Engineer: The target is a DUF3461 family protein from Pseudomonadota: MSKYPTLAEMDITRTEEIRHYTLHQEGKKDVLKIYYKRKKGSFLPERKTFKFGRSVKAVTTGNQDNPVQEVYEISPFLLKALSELDTLLKKHDSVVDKKQHIIERMQQIENEIRSSHEEIRSLLDEL

The starting minibinder is: DSSEEIARRFRRLKDMILEAFGERLAKKEPKLLKQAEADFEEVIEEVPYMTYDEILIILDSLAEFLEEIVEVLLSQ

The predicted pose of the binder on its target:
Amino acid sequence: MSKYPTLAEMDITRTEEIRHYTLHQEGKKDVLKIYYKRKKGSFLPERKTFKFGRSVKAVTTGNQDNPVQEVYEISPFLLKALSELDTLLKKHDSVVDKKQHIIERMQQIENEIRSSHEEIRSLLDEL
Amino acid sequence: DSSEEIARRFRRLKDMILEAFGERLAKKEPKLLKQAEADFEEVIEEVPYMTYDEILIILDSLAEFLEEIVEVLLSQ
């Protein structure tokens, strides 16, 4: 039985391979992107994109001239999916400067390239 | 502009990988070299349209790919 029934209904079964998700609005739609761990041979991660229309809800106002207004809300189905994704990923908020974190991560990768290059030269070549 | 700086740094990472491993990869696993070059060009083009979270996802994947390069070059 699926631990994540809403994700299963979206045909998302590889839940152990999910690394991240992002959510943003495009017009009247919400766009959910789910990122899986990469496949060997490429460094770009696999991504699935889902688009959800917003729910239209009639809300009564206290204004007799316009007694009913339409409100566009995030789909209840999407809210359930996000709850399951948050549980699966044990998401926590970070207030760290993400640009600085990107730069630091890139510097770490530069150092790993240098170290790996030295390792390969040492093991495969005489210096 | 932040996206320009990040794109320049991705190009620097590409150049460093090619300088460090390019000749050996071309001989031993040329498809991996070609794929890496294609992936870098795609990322560099797409940086202005990525969130910082997406960029961090890509960087984690790139670090894993570097380990794959090393494994391939040290194999047999």
């Amino acid at each position: 039985m699926s631990k994540y029934p809403t994700l299963a209904e979206m045909d998302i079964t590889r839940t152990e391979e999910i690394r991240h998700y992002t959510l943003h609005q495009e017009g009247k739609k919400d766009v959910l992107k789910i990122y899986y761990k990469r496949k060997k041979g490429s460094f770009l991660p696999e991504r699935k994109t889902f688009k959800f229309g917003r729910s239209v809800k009639a809300v009564t106002t206290g204004n007799q001239d316009n007694p009913v207004q339409e409100v566009y809300e995030i789909s209840p189905f999407l809210l359930k999916a996000l709850s399951e994704l948050d549980t699966l990923l044990k998401k926590h908020d970070s207030v760290v400067d993400k640009k600085q974190h990107i730069i630091e991560r890139m510097q770490q990768i530069e150092n790993e390239i240098r170290s790996s290059h030295e390792e390969i030269r040492s093991l495969l070549d005489e210096l | 502009d932040s996206s320009e700086e990040i794109a320049r740094r991705f190009r620097r990472l590409k150049d460093m990988i090619l300088e460090a491993f390019g000749e050996r990869l071309a001989k031993k696993e040329p498809k991996l070299l070609k794929q890496a070059e294609a992936d870098f060009e795609e990322v560099i083009e797409e940086v202005p349209y990525m969130t910082y979270d997406e960029i961090l996802i890509i960087l984690d994947s790139l670090a894993e790919f570097l380990e794959e390069i090393v494994e391939v070059l040290l194999s047999q």

Analyst: All structures and outcomes here are computed, not measured.

Engineer: How would binding shift with Arg9Lys/Phe10Val/Tyr52Asp in the binder? Arg9 touches target Ile103 and Met106, Phe10 touches Met106, and Tyr52 lies against Lys98, Lys99 and Ile102.

Analyst: It would probably strengthen, and this becomes the running best. Asp52 keeps those neighbors and forms a salt bridge with target Lys99, which leaves binder Ser2 and Glu5. Lys9 retains Met106, while Val10 only grazes it. An acid plausibly suits the two lysines, but no substitution is tested alone.

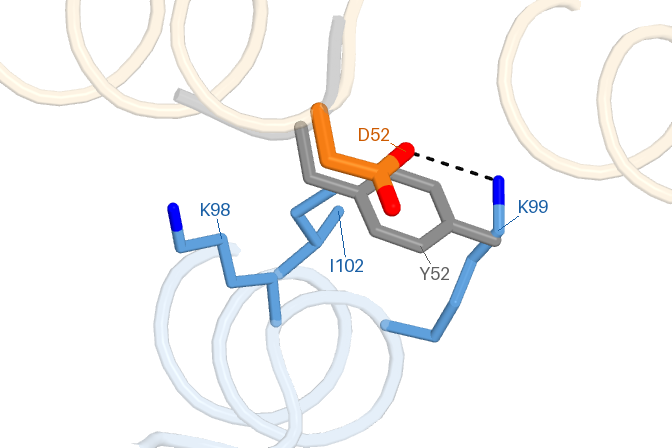
Tyr52Asp beside target Lys98, Lys99 and Ile102, with the old side chain gray, the new orange and target residues blue. Only one of the repeated predictions is pictured each time, with dashes for its possible hydrogen bonds; only those that persist from model to model count as bonds in the text.

Engineer: Is Ala20Val/Ile57Thr/Leu66Tyr enhancing, neutral or detrimental? Ala20 meets target His117, Ile57 meets His20 and Tyr35, and Leu66 meets Glu112 and Ile113.

Analyst: Strongly detrimental, by prediction. All three keep their partners and Tyr66 hydrogen-bonds to target Ser116, but binder Phe21 loses Ser116 and His117. The larger side chains may crowd it.

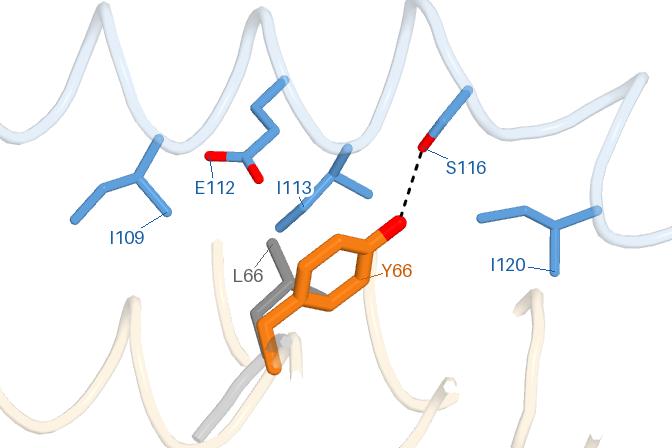
Leu66Tyr near target Glu112, Ile113 and Ser116.

Engineer: Is Leu59Asp likely to hurt? Leu59 sits among target Ile102, Arg105, Met106 and Ile109.

Analyst: Yes, it likely does. Asp59 loses both isoleucines and makes no salt bridge with Arg105. Burying a charge in this largely hydrophobic patch is probably costly.

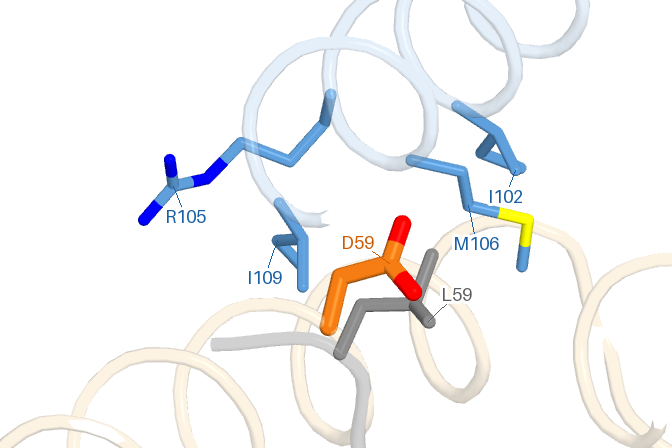
Leu59Asp among target Ile102, Arg105, Met106 and Ile109.

Engineer: What would Ile55Leu do? Ile55 rests on target Ile102.

Analyst: Binding would probably not shift, so the running best stands. Leu55 also reaches Ile102, although binder Leu59 loses that contact. Either hydrophobic shape seems adequate at 55.

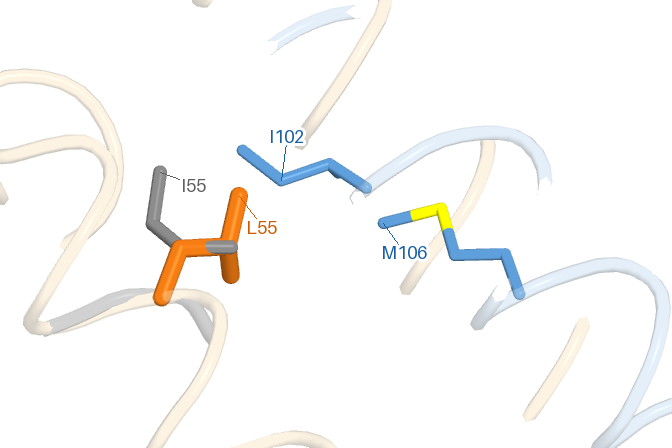
Ile55Leu beside target Ile102 and Met106.

Engineer: How would you classify Ala63Gly/Phe65Met/Leu74Phe? Ala63 grazes target Arg105, Ile109 and Glu112; Phe65 contacts Arg38, Ser42 and Phe43; Leu74 contacts Ile120, Leu123 and Leu124.

Analyst: Detrimental in the prediction. Gly63 only brushes Ile109, Met65 keeps just Phe43, and Phe74 trades Leu124 for Glu119. Thinner packing or glycine's weak helix preference could be responsible.

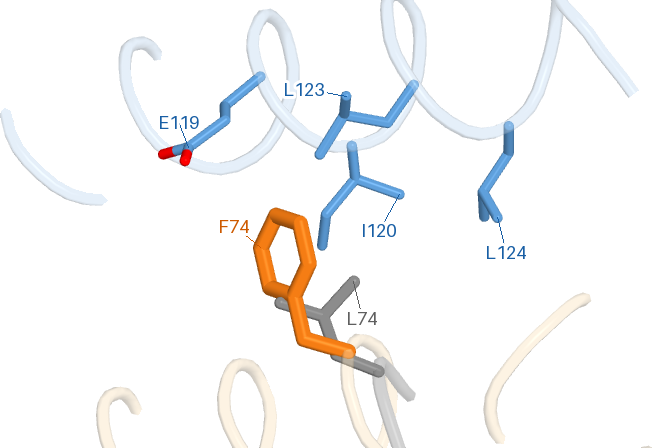
Leu74Phe near target Glu119, Ile120, Leu123 and Leu124.

Engineer: Would Ile6Tyr hurt? Ile6 hardly reaches target Met106.

Analyst: No, the interaction probably stays the same, and Ile6 remains. Tyr6 reaches target Ile102, while binder Leu59 loses Ile102 and Asp52 loses packing against Lys99. The gain and losses may cancel.

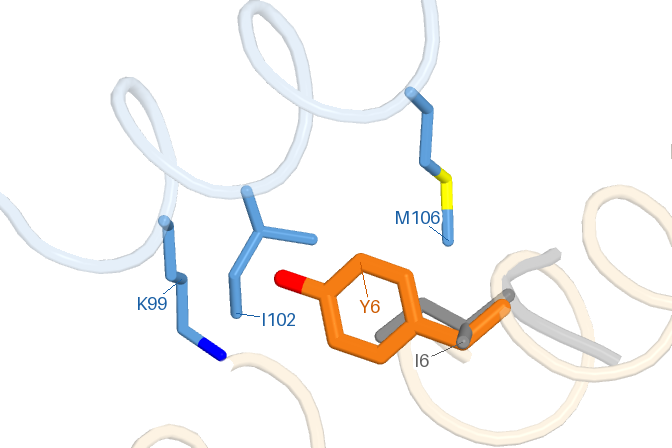
Ile6Tyr near target Lys99, Ile102 and Met106.

Engineer: How would binding respond to Ala20Gln/Arg24Glu/Leu56Phe? Ala20 touches target His117, and Leu56 touches His101 and Ile102. Arg24 lies along Ile120 and Leu124 and pairs with Asp125.

Analyst: It would likely weaken sharply. Gln20 adds Ile113 and a hydrogen bond to His117, and Phe56 adds Arg105, but Glu24 has no stable partner. Repulsion from target Asp125 or crowding at 20 or 56 might explain it.

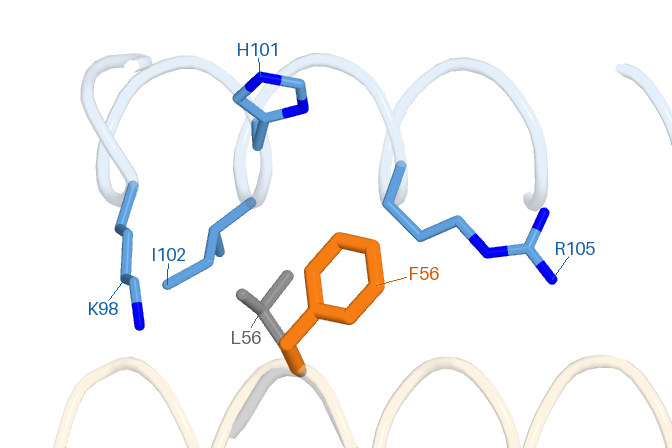
Leu56Phe near target His101, Ile102 and Arg105.

Engineer: How does Arg24Ala rate alone, at that same site by target Ile120, Leu124 and Asp125?

Analyst: Computed as neutral, so Arg24 stays. Ala24 makes no lasting contact, which suggests the salt bridge is dispensable. Losing it is unlikely by itself to explain the previous round.

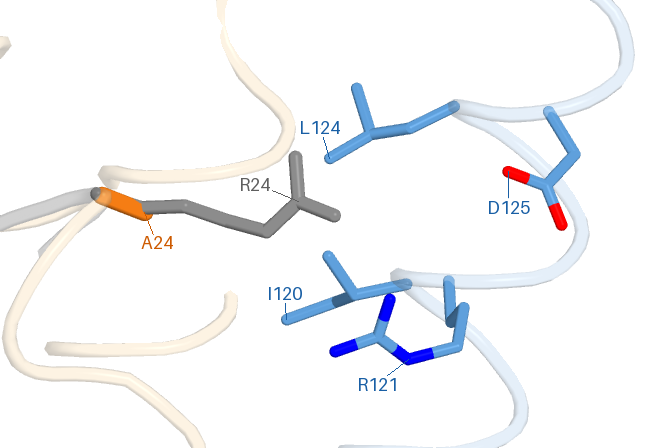
Arg24Ala near target Ile120, Leu124 and Asp125.

Engineer: Is Thr51Ile likely to hurt? Thr51, in the loop before the binder's third helix, touches target His24.

Analyst: No, it is predicted to help, and it joins the running best. Ile51 touches the same histidine, so no new partner explains the gain. A larger nonpolar surface may cover the ring better.

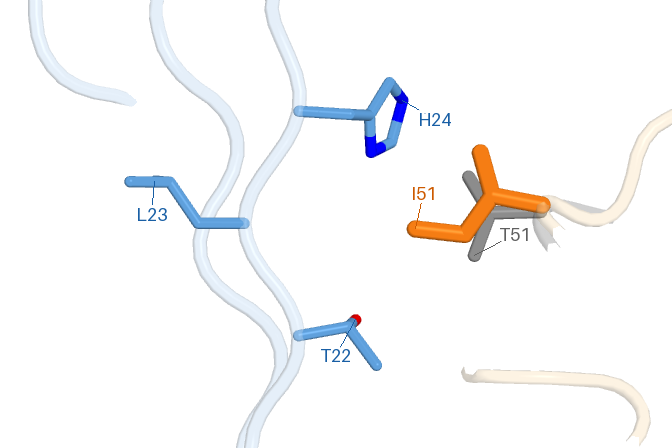
Thr51Ile beside target Thr22, Leu23 and His24.

Engineer: What happens with Ala20Met/Phe40Gln/Glu42Asp? Ala20 faces target His117, while Phe40 and Glu42, on the binder's second helix, meet Phe43 and Leu44 respectively.

Analyst: Predicted binding falls steeply. The binder has no reliable placement, so its contacts cannot be read. Losing the aromatic at 40 or enlarging 20 are possible causes.

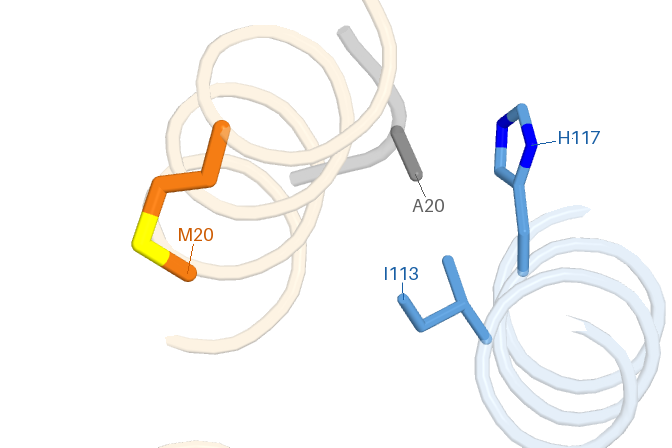
Ala20Met overlaid on the earlier design's pose, near target Ile113 and His117.

Engineer: Which class fits Glu42Asp/Leu59Ile/Glu68Pro? Glu42 touches target Leu44, and Leu59 touches Ile102, Arg105, Met106 and Ile109. Glu68 pairs with Arg38, contacts Lys40 and hydrogen-bonds to Gly41's backbone.

Analyst: Detrimental, as modelled. Asp42 scarcely reaches Leu44, and Ile59 loses both isoleucines, as Asp59 does, so shape may matter there too. Pro68 merely brushes Arg38 and could distort the helix.

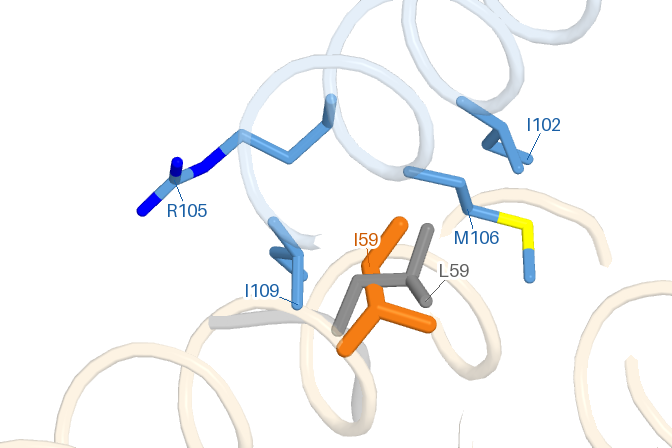
Leu59Ile among target Ile102, Arg105, Met106 and Ile109.

Engineer: Would Lys9Gln/Arg12Gln/Leu62Pro harm the interaction? Lys9 touches target Met106, Arg12 pairs with Glu110 near the like-charged Arg114, and Leu62 spans Phe43 and Ile109.

Analyst: Yes, probably severely. Gln9 and Pro62 keep their partners, and Gln12 hydrogen-bonds to Glu110. However, binder Val43, Ile58 and Ser61 lose contacts with target Phe43. Proline cannot donate a backbone hydrogen bond, so it may disrupt the helix facing that residue.

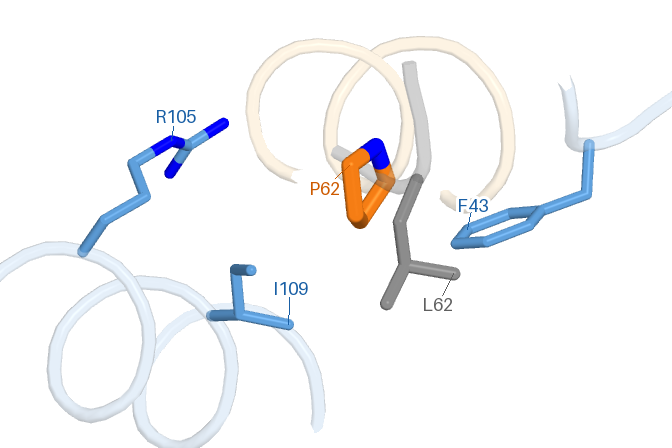
Leu62Pro near target Phe43, Arg105 and Ile109.

Engineer: Where would Ile57Trp/Leu66Lys/Glu68Gln take binding? Ile57 contacts target His20 and Tyr35, Leu66 contacts Glu112 and Ile113, and Glu68 engages Arg38, Lys40 and Gly41.

Analyst: It would likely weaken greatly. Trp57 adds Arg19, Lys66 trades Ile113 for a hydrogen bond to Ser116, and Gln68 makes hydrogen bonds but no salt bridge. Binder Ile58 and Ser61 again lose contacts with target Phe43. The new bonds apparently cannot offset the disturbed packing.

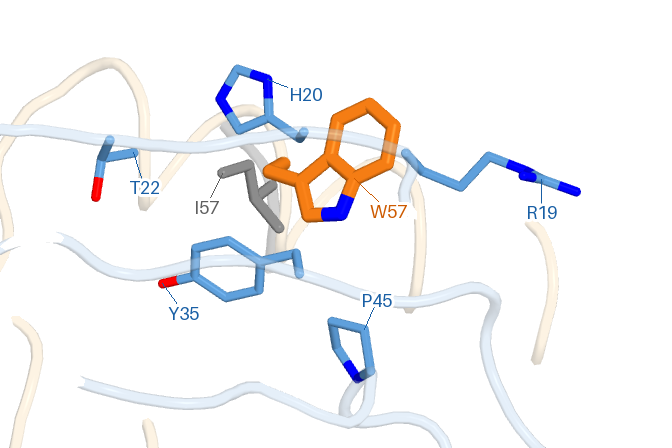
Ile57Trp near target Arg19, His20 and Tyr35.

Engineer: What is the verdict on Phe21Glu/Asp39Ala/Glu54Met? Phe21 covers target Ser116, His117 and Ile120. Asp39 hydrogen-bonds to Ser42 and Phe43's backbone and touches Leu44. Glu54 touches Thr22, pairs with Lys33 and hydrogen-bonds to Tyr35.

Analyst: Predicted to be highly detrimental. No dependable binding arrangement emerges. The substitutions remove an aromatic and two sets of polar bonds, and any of these losses could matter.

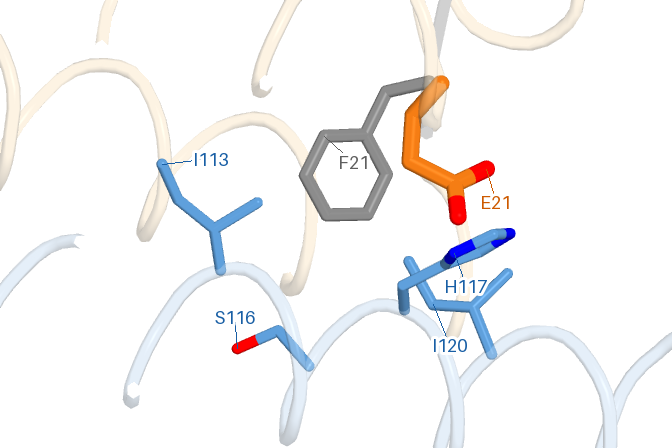
Phe21Glu overlaid on the earlier design's pose, near target Ser116, His117 and Ile120.

Engineer: Might Met16Phe/Asp39Leu/Phe65Trp hurt? Met16 contacts target Glu110, Ile113 and Arg114. Asp39 and Phe65 both meet Ser42 and Phe43, and Asp39 also meets Leu44.

Analyst: Yes, it likely hurts. All three keep their neighbors, and Trp65 hydrogen-bonds to target Gly41's backbone. Leu39 cannot make aspartate's hydrogen bonds, which may leave the target loop less well held.

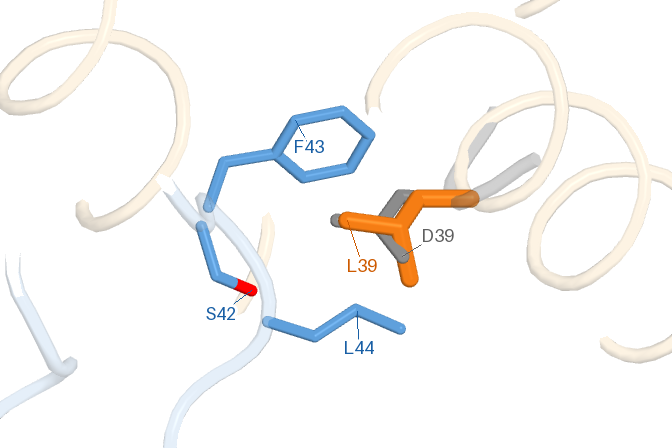
Asp39Leu beside target Ser42, Phe43 and Leu44.

Engineer: How would binding change with Ile58Arg/Glu64Arg/Phe65Leu? Ile58 touches target Phe43 and Pro45, Glu64 pairs with Arg38, and Phe65 touches Ser42 and Phe43.

Analyst: It would probably weaken drastically. None of the new residues holds a target contact, and the binder's second helix loses contacts with target Gly41 and Ser42. Arginines plausibly suit neither the hydrophobic Phe43 nor the positive Arg38.

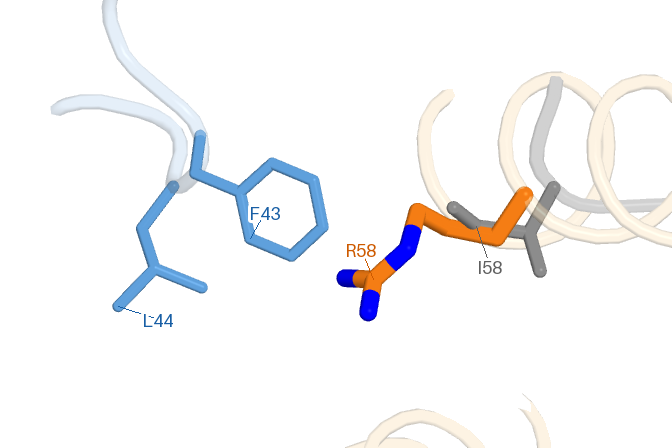
Ile58Arg near target Phe43 and Leu44, with the old binder overlaid on the new pose.

Engineer: Which design is best overall?

Analyst: The one carrying Arg9Lys/Phe10Val/Thr51Ile/Tyr52Asp, predicted to bind far better than the start, with a confidently modelled interface: DSSEEIARKVRRLKDMILEAFGERLAKKEPKLLKQAEADFEEVIEEVPYMIDDEILIILDSLAEFLEEIVEVLLSQ

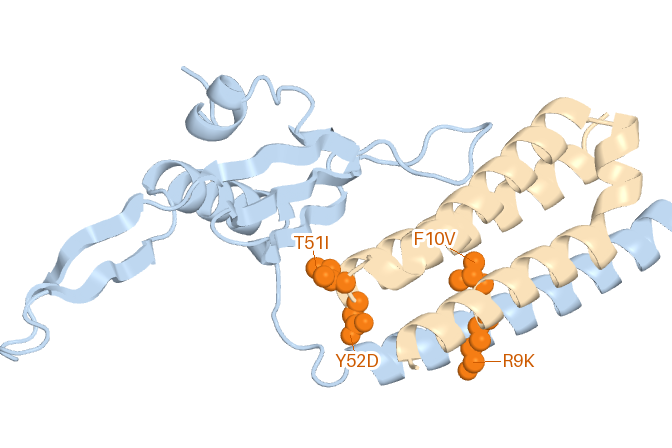
The final complex, target pale blue and binder pale orange, with side chains that differ from the start as orange spheres.

Engineer: What does this target want from a binder?

Analyst: The predictions favor hydrophobic packing along the target's helical face from Ile102 to Leu124. Binder Leu59 has the clearest support, with Phe21 and Leu66 implicated only by grouped substitutions. Isoleucine beats threonine at 51, against target His24, while binder positions 6, 24 and 55 tolerate the single changes tried.

Grouped rounds also favor enclosing target Phe43 with binder Phe40, Ile58, Leu62 and Phe65, while Asp39 hydrogen-bonds to its loop. They support acids opposite the target's positive charges: Asp52 at Lys99, Glu54 at Lys33, and Glu64 and Glu68 at Arg38.

The predictions argue against charge in hydrophobic patches, proline in the third helix and, tentatively, anything larger than alanine at binder position 20. Extra hydrogen bonds do not appear to repay lost packing.